Client: Which surface of the target does this nanobody cover?

Consultant: It covers a patch of bacterial archease made of strands near the N-terminus, the end of a helix and a glycine-rich loop. All structures and binding effects here are computed, not measured.

Client: The target sequence is: MAGGFELLDHTADVGIRAWGGDAREAFAQAALGLAELMGVRASGPGEVRRIRLEGEDPADLLVGFLNELLYLHETELAGFVRVEVEEVSDRALEAEVELAPLRGPGGGVAVKAATYHQVAVERRPDGAVEVRVYVDV

The starting nanobody, numbered sequentially rather than by an antibody scheme, is: EVQLVESGGGLVQAGGSLRLSCVASGITISGRMMAWYRQPPGNERDWVATILFDYTKYADSVKGRFTVSRDNAKNTLYLQMNSLEPEDTATYYCWDYSDQIWGQGTLVTVSS

Modelled complex:
């Protein structure tokens, strides 16, 4: 199944639904959805950063991953050129992110945090994965 | 092929109003994050307003005077501009965050 994402309308919040042939692709697509929502997708070349996280389950890893990306954006004033998730186990995630400086004023949504509200990581019998996460704006 | 076409620009006196339209083709704008930007003569493009679902956000310089909206049945994004000032003179562009596509722009000139 080809990976992708879409933004979700929810009462007072905005969500990201993402999918892929496995959890690695679904998580990478969720990250790209966050970058689009924040208006910070960028073009390369940039500098690669490695992210390693631990969590209690895949949903916790997803929330932690997105919050780490938000943290990197805020502290480095950077956009995301590429997101590649290399490993997602039940309790650990490893990813690479290519960061480039942002140019000009943004117009994206001011995201405060990814939240646990209705967060989901769903696996299908064929190995495809769909994830859902809502962000505080 | 994805295209965004802006219209509704023109010459208007200060204090007047205009409504800009951005008609999309090749995509459905429902559920997409869309924005208006403007480029004053001799300057860079500046962000004006963003819409996603019922979320809207405005640059401080236009807050309270401009309203972004959409009509999904017409696949059209709107910018209602009220209480126009000479500083609002610019070419106005719509922007699709998903495909990262600009329209060709529509010129608004506000005379004193």
């Amino acid at each position: 199944m080809a990976g992708g994402f879409e933004l979700l309308d929810h009462t007072a919040d905005v969500g990201i639904r993402a999918w892929g042939g496995d959890a690695r692709e679904a998580f990478a697509q969720a990250a790209l959805g966050l970058a689009e929502l924040m208006g910070v997708r960028a073009s390369g070349p940039g500098e690669v950063r490695r992210i390693r996280l631990e969590g209690e389950d895949p949903a916790d890893l997803l929330v932690g991953f997105l919050n780490e990306l938000l943290y990197l954006h805020e502290t480095e004033l950077a956009g995301f050129v590429r997101v590649e998730v290399e490993e997602v186990s039940d309790r650990a995630l490893e990813a690479e992110v290519e960061l480039a400086p942002l140019r000009g004023p943004g117009g994206g949504v001011a995201v405060k945090a990814a939240t646990y509200h209705q967060v989901a990581v769903e696996r299908r019998p064929d190995g495809a994965v769909e994830v859902r996460v809502y962000v505080d704006v | 092929e994805v295209q965004l076409v802006e219209s509704g620009g023109g010459l208007v006196q200060a204090g007047g109003s205009l409504r800009l339209s951005c008609v999309a083709s090749g995509i459905t704008i429902s559920g997409r994050m869309m924005a208006w930007y403007r480029q004053p003569p001799g300057n860079e493009r500046d962000w004006v307003a963003t819409i996603l679902f019922d979320y809207t956000k405005y640059a401080d310089s236009v807050k309270g005077r401009f309203t972004v909206s959409r009509d999904n049945a017409k696949n059209t994004l709107y910018l209602q501009m009220n209480s126009l000032e000479p500083e609002d003179t610019a070419t106005y562009y719509c922007w699709d965050y998903s495909d990262q596509i600009w329209g060709q722009g529509t010129l608004v000139t506000v005379s004193s």

Does changing tyrosine 97 to arginine reduce binding to the target?

Consultant: Yes, it is predicted to. In CDR3, Tyr97 rests against the target's Gly39 and hydrogen-bonds to the backbone of Gly107. The mutant has no reliable placement. A flexible, charged side chain probably substitutes poorly for a flat ring against glycines.

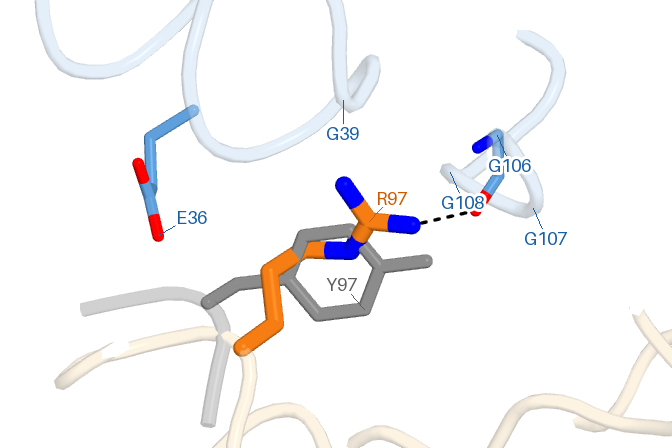
Tyrosine 97 to arginine near target Gly39 and Gly107, with the old side chain gray, the new one orange and target residues blue. Only one of the repeated predictions is pictured each time, with dashes for its possible hydrogen bonds; the text counts only contacts that most of the models share.

Client: Determine whether phenylalanine 53 to tyrosine, with serine 98 to isoleucine, retains, exceeds or falls short of the starting design's binding.

Consultant: It falls far short in the prediction. Phe53 in CDR2 lies against the target's Leu7, Leu8 and Asp9, while Ser98 in CDR3 hydrogen-bonds to Glu36. Isoleucine cannot make that side-chain bond, but the mutant's position is uncertain and neither substitution can be blamed separately.

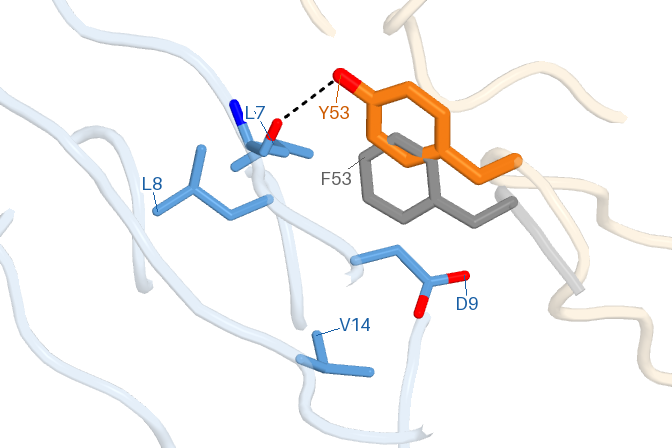
Phenylalanine 53 to tyrosine beside target Leu7, Leu8 and Asp9.

Client: Would phenylalanine 53 to glutamate, plus aspartate 54 to leucine, hurt how it sticks?

Consultant: No, it should help, according to the prediction. Asp54 puts a negative charge near the target's Asp9, whereas Leu54 nestles against His10. Glu53 touches Asp9 but loses the old ring's contacts with Leu7 and Leu8. Binder residues 53, 54 and 55 all gain backbone hydrogen bonds to Asp9, and Leu52 trades target Val14 for Asp9. Relieving repulsion at 54 may let CDR2 settle, though the pair shares the credit. This becomes the working design.

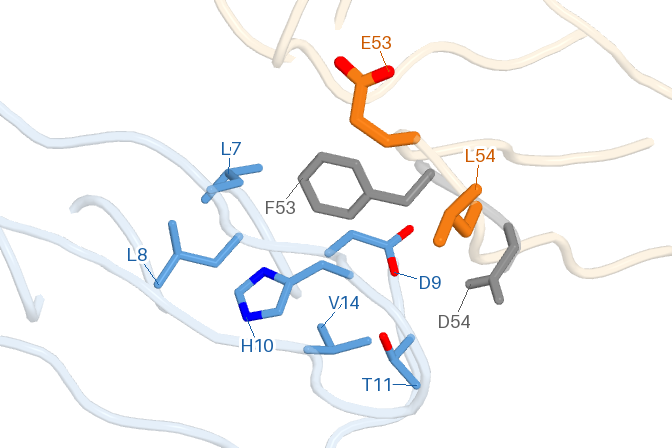
Phenylalanine 53 to glutamate and aspartate 54 to leucine around target Asp9 and His10.

Client: Does threonine 50 to isoleucine reduce binding?

Consultant: Yes, predicted binding drops. Thr50 in CDR2 hydrogen-bonds to the backbone of target Gly107; isoleucine only leans on Gly107 and Gly108. The binder also loses Tyr37's and Trp95's contacts with Pro105 and Lys57's bond to Gly108, although Tyr97 gains packing on Gly107. The hydroxyl seems to help anchor this loop's exposed backbone.

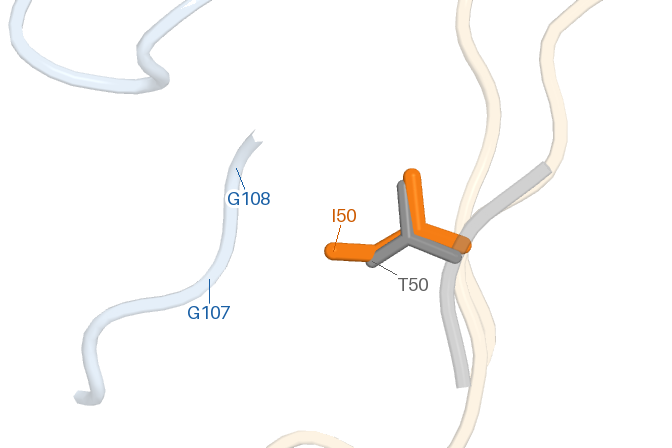
Threonine 50 to isoleucine beside target Gly107 and Gly108.

Client: How does glycine 31 to lysine, with leucine 54 to glutamine, compare with the working design?

Consultant: Its predicted binding falls short. Gly31 in CDR1 only grazes target Leu7, and lysine finds no lasting partner. Gln54 keeps the backbone bond to Asp9 but gives up packing on His10, and the binder's Ser98 loses its bond to Glu36. The lost packing may matter, but the two substitutions are not separated.

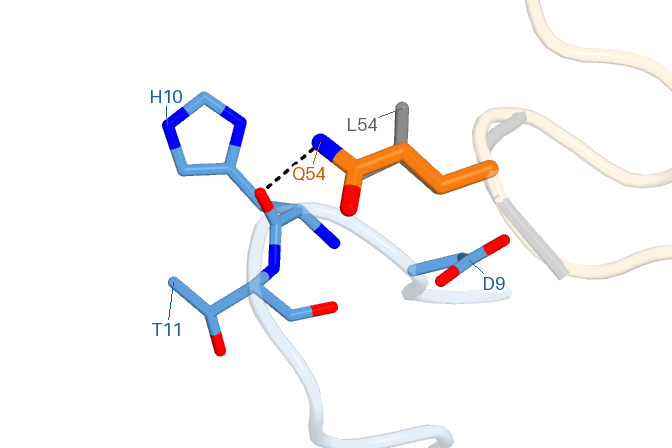
Leucine 54 to glutamine near target Asp9, His10 and Thr11.

Client: Would leucine 52 to tyrosine hurt?

Consultant: Yes, it's predicted to hurt badly. Leu52 in CDR2 fits against the target's Leu7 and Asp9, and with tyrosine no dependable complex emerges. The larger, rigid ring may not fit beside that strand.

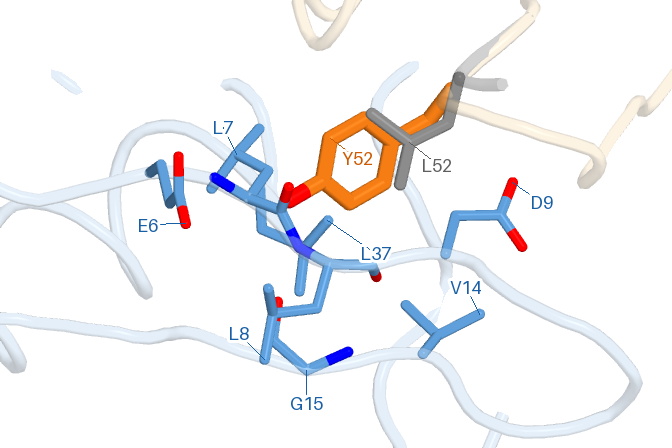
Leucine 52 to tyrosine, overlaid on the earlier design's pose, near target Leu7, Asp9 and Val14.

Client: Does tyrosine 97 to phenylalanine reduce binding?

Consultant: No, it increases predicted binding. Removing the hydroxyl costs hydrogen bonds to the backbone of target Gly106 and Gly107, but the ring now lies on Gly107 and Gly108 as well as Gly39. The binder's Tyr37, Trp95 and Trp102 lose contacts with Pro105. Glycines leave the backbone accessible to a flat ring, and that fit apparently outweighs the losses. Phe97 joins the working design.

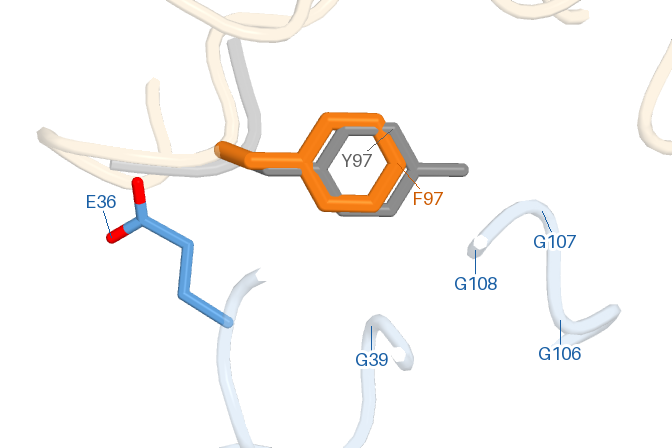
Tyrosine 97 to phenylalanine among target Gly39, Gly107 and Gly108.

Client: Determine how leucine 52 to isoleucine, with tyrosine 55 to phenylalanine, compares with that design.

Consultant: It falls short in predicted binding. Ile52 keeps target Asp9 but loses Leu7. In CDR2, Tyr55 contacts Val14, Val109 and Val137; Phe55 loses Val137 while keeping the other two and the backbone bond to Asp9. The binder's Trp102 regains Pro105. Either altered branching or the missing hydroxyl could loosen the fit.

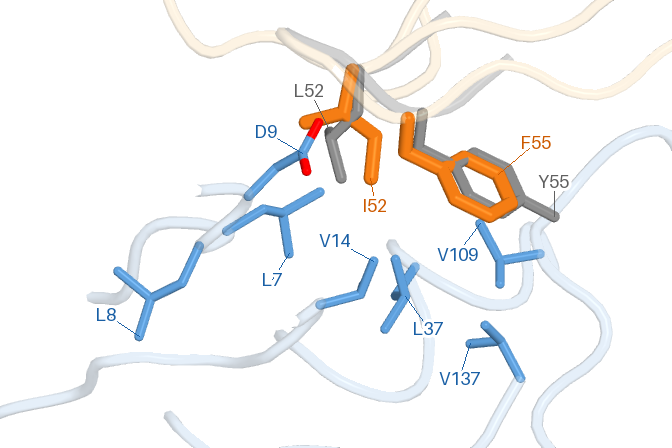
Leucine 52 to isoleucine and tyrosine 55 to phenylalanine near target Leu7, Asp9 and Val137.

Client: Would leucine 52 to arginine weaken the binder's hold?

Consultant: Yes, it's predicted to weaken it sharply. Leucine's packing on target Leu7 and Asp9 gives way to an unresolved placement. Arginine could in principle pair with Asp9, but together with the tyrosine result, this suggests a site that needs a compact nonpolar side chain.

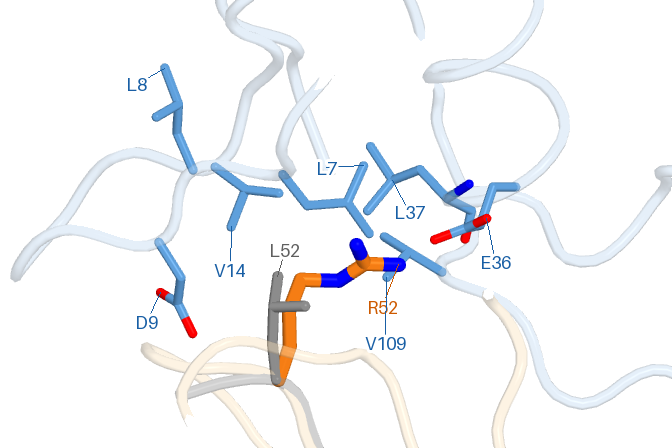
Leucine 52 to arginine, overlaid on the earlier design's pose, near target Leu7 and Asp9.

Client: Does serine 98 to glycine reduce binding?

Consultant: No, predicted binding holds at about the same level. In the working design Ser98 only brushes target Glu36, and glycine does likewise, so the hydroxyl appears to contribute little. The working design keeps serine.

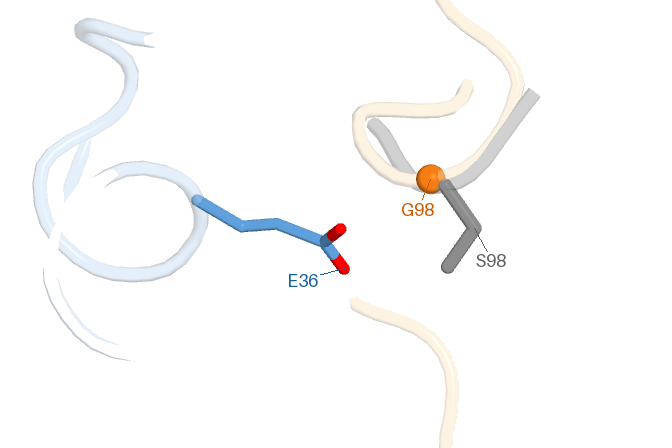
Serine 98 to glycine beside target Glu36.

Client: Does tyrosine 55 to lysine, with phenylalanine 97 to leucine, retain, exceed or fall short of the working design's binding?

Consultant: It is predicted to fall far short, with no trustworthy binding arrangement. Two rings go at once: Tyr55 from the target's three valines, and Phe97 from Gly39, Gly107 and Gly108. This mutant cannot show what either loss costs alone.

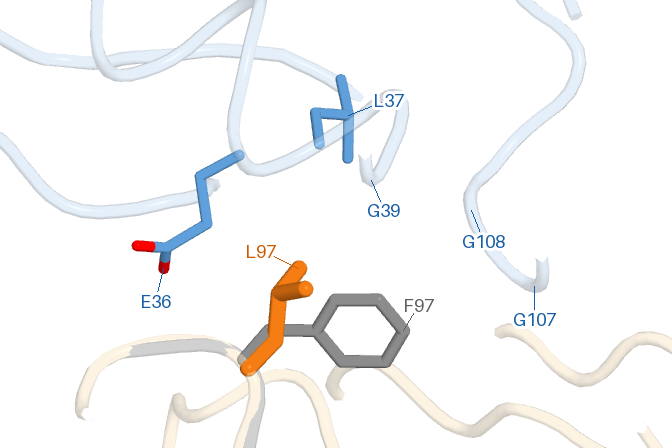
Phenylalanine 97 to leucine, overlaid on the earlier design's pose, near target Gly39, Gly107 and Gly108.

Client: Would phenylalanine 97 to arginine, plus serine 98 to glutamate, hurt?

Consultant: Yes, the predicted loss is large, and the mutant cannot be placed reliably. Arg97 removes the ring from the target's glycines, as in the earlier arginine mutant. Glu98 might also repel target Glu36, which serine only skims, though its own effect is unknown.

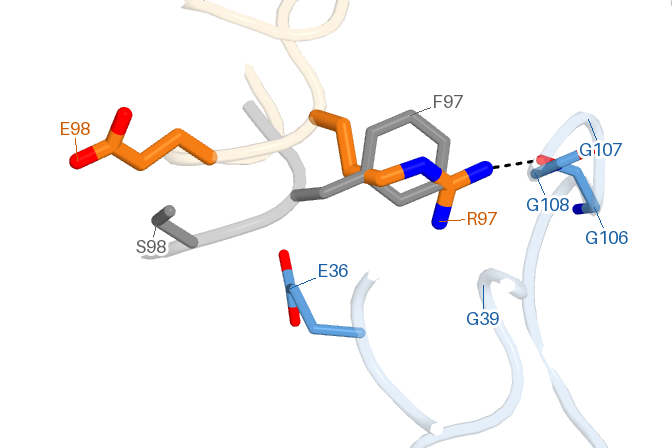
Phenylalanine 97 to arginine and serine 98 to glutamate near target Glu36, Gly39 and Gly107.

Client: Does tyrosine 55 to lysine alone reduce binding?

Consultant: Yes, predicted binding drops steeply, and no settled complex appears. Tyr55 combines its backbone bond to target Asp9 with packing on Val14, Val109 and Val137. A slender, charged lysine probably suits that greasy cluster poorly. This substitution could account for the earlier pairing's result, so Leu97 remains unjudged.

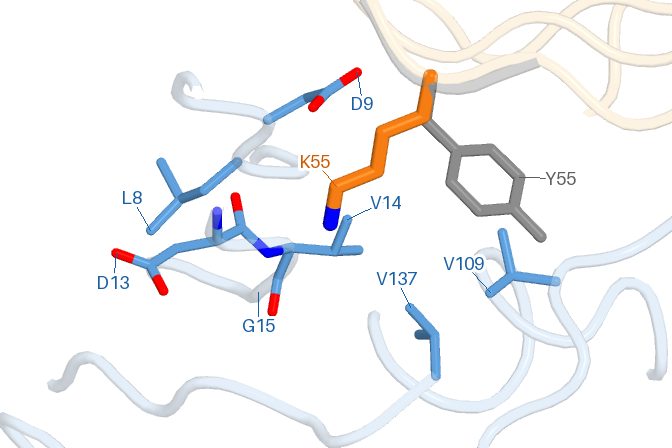
Tyrosine 55 to lysine, overlaid on the earlier design's pose, near target Val14, Val109 and Val137.

Client: Determine where methionine 33 to alanine, with tyrosine 55 to phenylalanine, stands against the working design.

Consultant: Far short, by prediction, and with no clear placement. Met33 in CDR1 rests on Leu37 in the target's helix, which alanine is probably too short to reach. The earlier mutant with Phe55 still sat on the target's valines, which casts suspicion on Ala33 without isolating it.

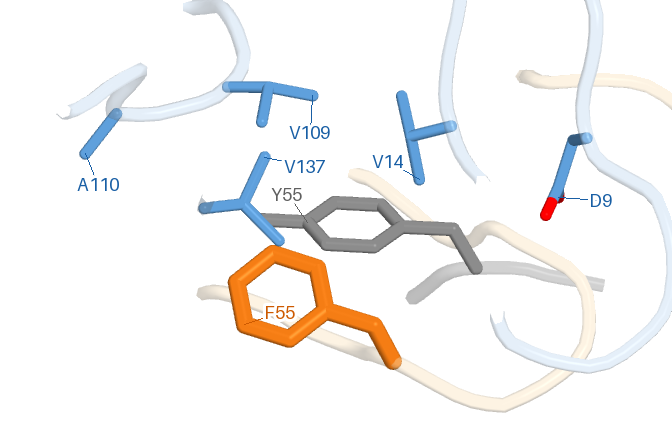
Tyrosine 55 to phenylalanine near target Val14, Val109 and Val137.

Client: Would lysine 57 to tyrosine hurt how it sticks?

Consultant: Yes, it's predicted to hurt greatly, leaving the binder's position in doubt. Lys57 in CDR2 makes only glancing contact with target Gly108 and Ala110, so the contacts do not explain a loss this large.

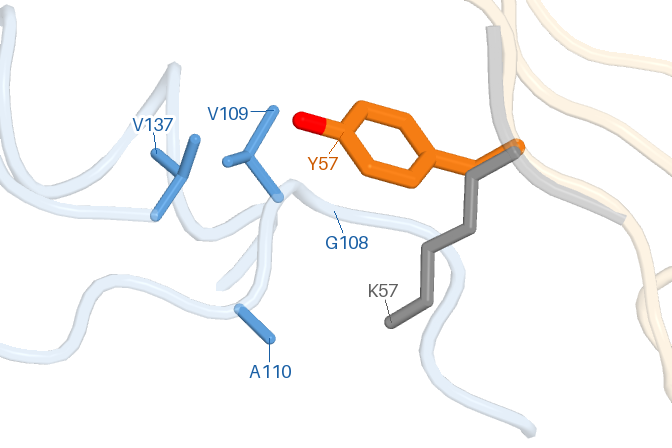
Lysine 57 to tyrosine, overlaid on the earlier design's pose, near target Gly108 and Ala110.

Client: Which design is best overall?

Consultant: The one carrying phenylalanine 53 to glutamate, aspartate 54 to leucine and tyrosine 97 to phenylalanine. Its predicted binding is far better than the starting design's, with moderate confidence in the modelled interface.

Its sequence is: EVQLVESGGGLVQAGGSLRLSCVASGITISGRMMAWYRQPPGNERDWVATILELYTKYADSVKGRFTVSRDNAKNTLYLQMNSLEPEDTATYYCWDFSDQIWGQGTLVTVSS

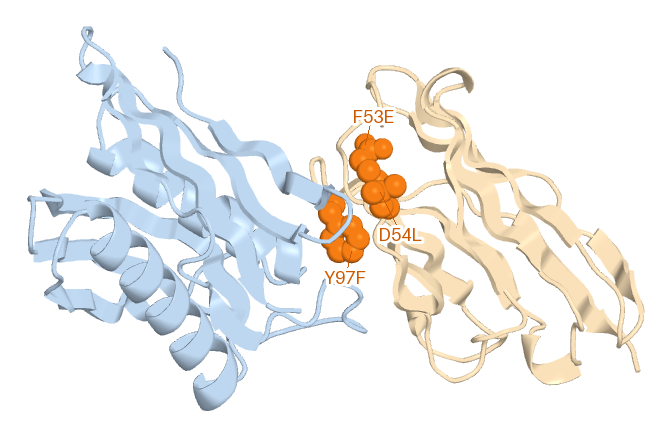
The whole final complex, with the target pale blue, the binder pale orange and side chains that differ from the start as orange spheres.

Client: What does this target want from a binder?

Consultant: Along the target's strand, the predictions favor binder residues 53 to 55 making backbone hydrogen bonds to Asp9, with Glu53 and nonpolar Leu54 supported as a pair. They favor compact Leu52 against Leu7 and aromatic Tyr55 on Val14, Val109 and Val137.

At the glycine-rich loop, they favor Thr50's hydroxyl and Phe97's flat ring. The binder's framework adds Trp47 on Gly107 and Tyr37 against Pro105 and Gly106, while Met33 covers the target's Leu37. Binder position 98 tolerates serine or glycine.

The predictions argue against tyrosine or arginine at binder position 52, isoleucine at 50, lysine at 55, tyrosine at 57 and arginine at 97. Less certainly, they also discourage a negative charge at 54 and shortening Met33.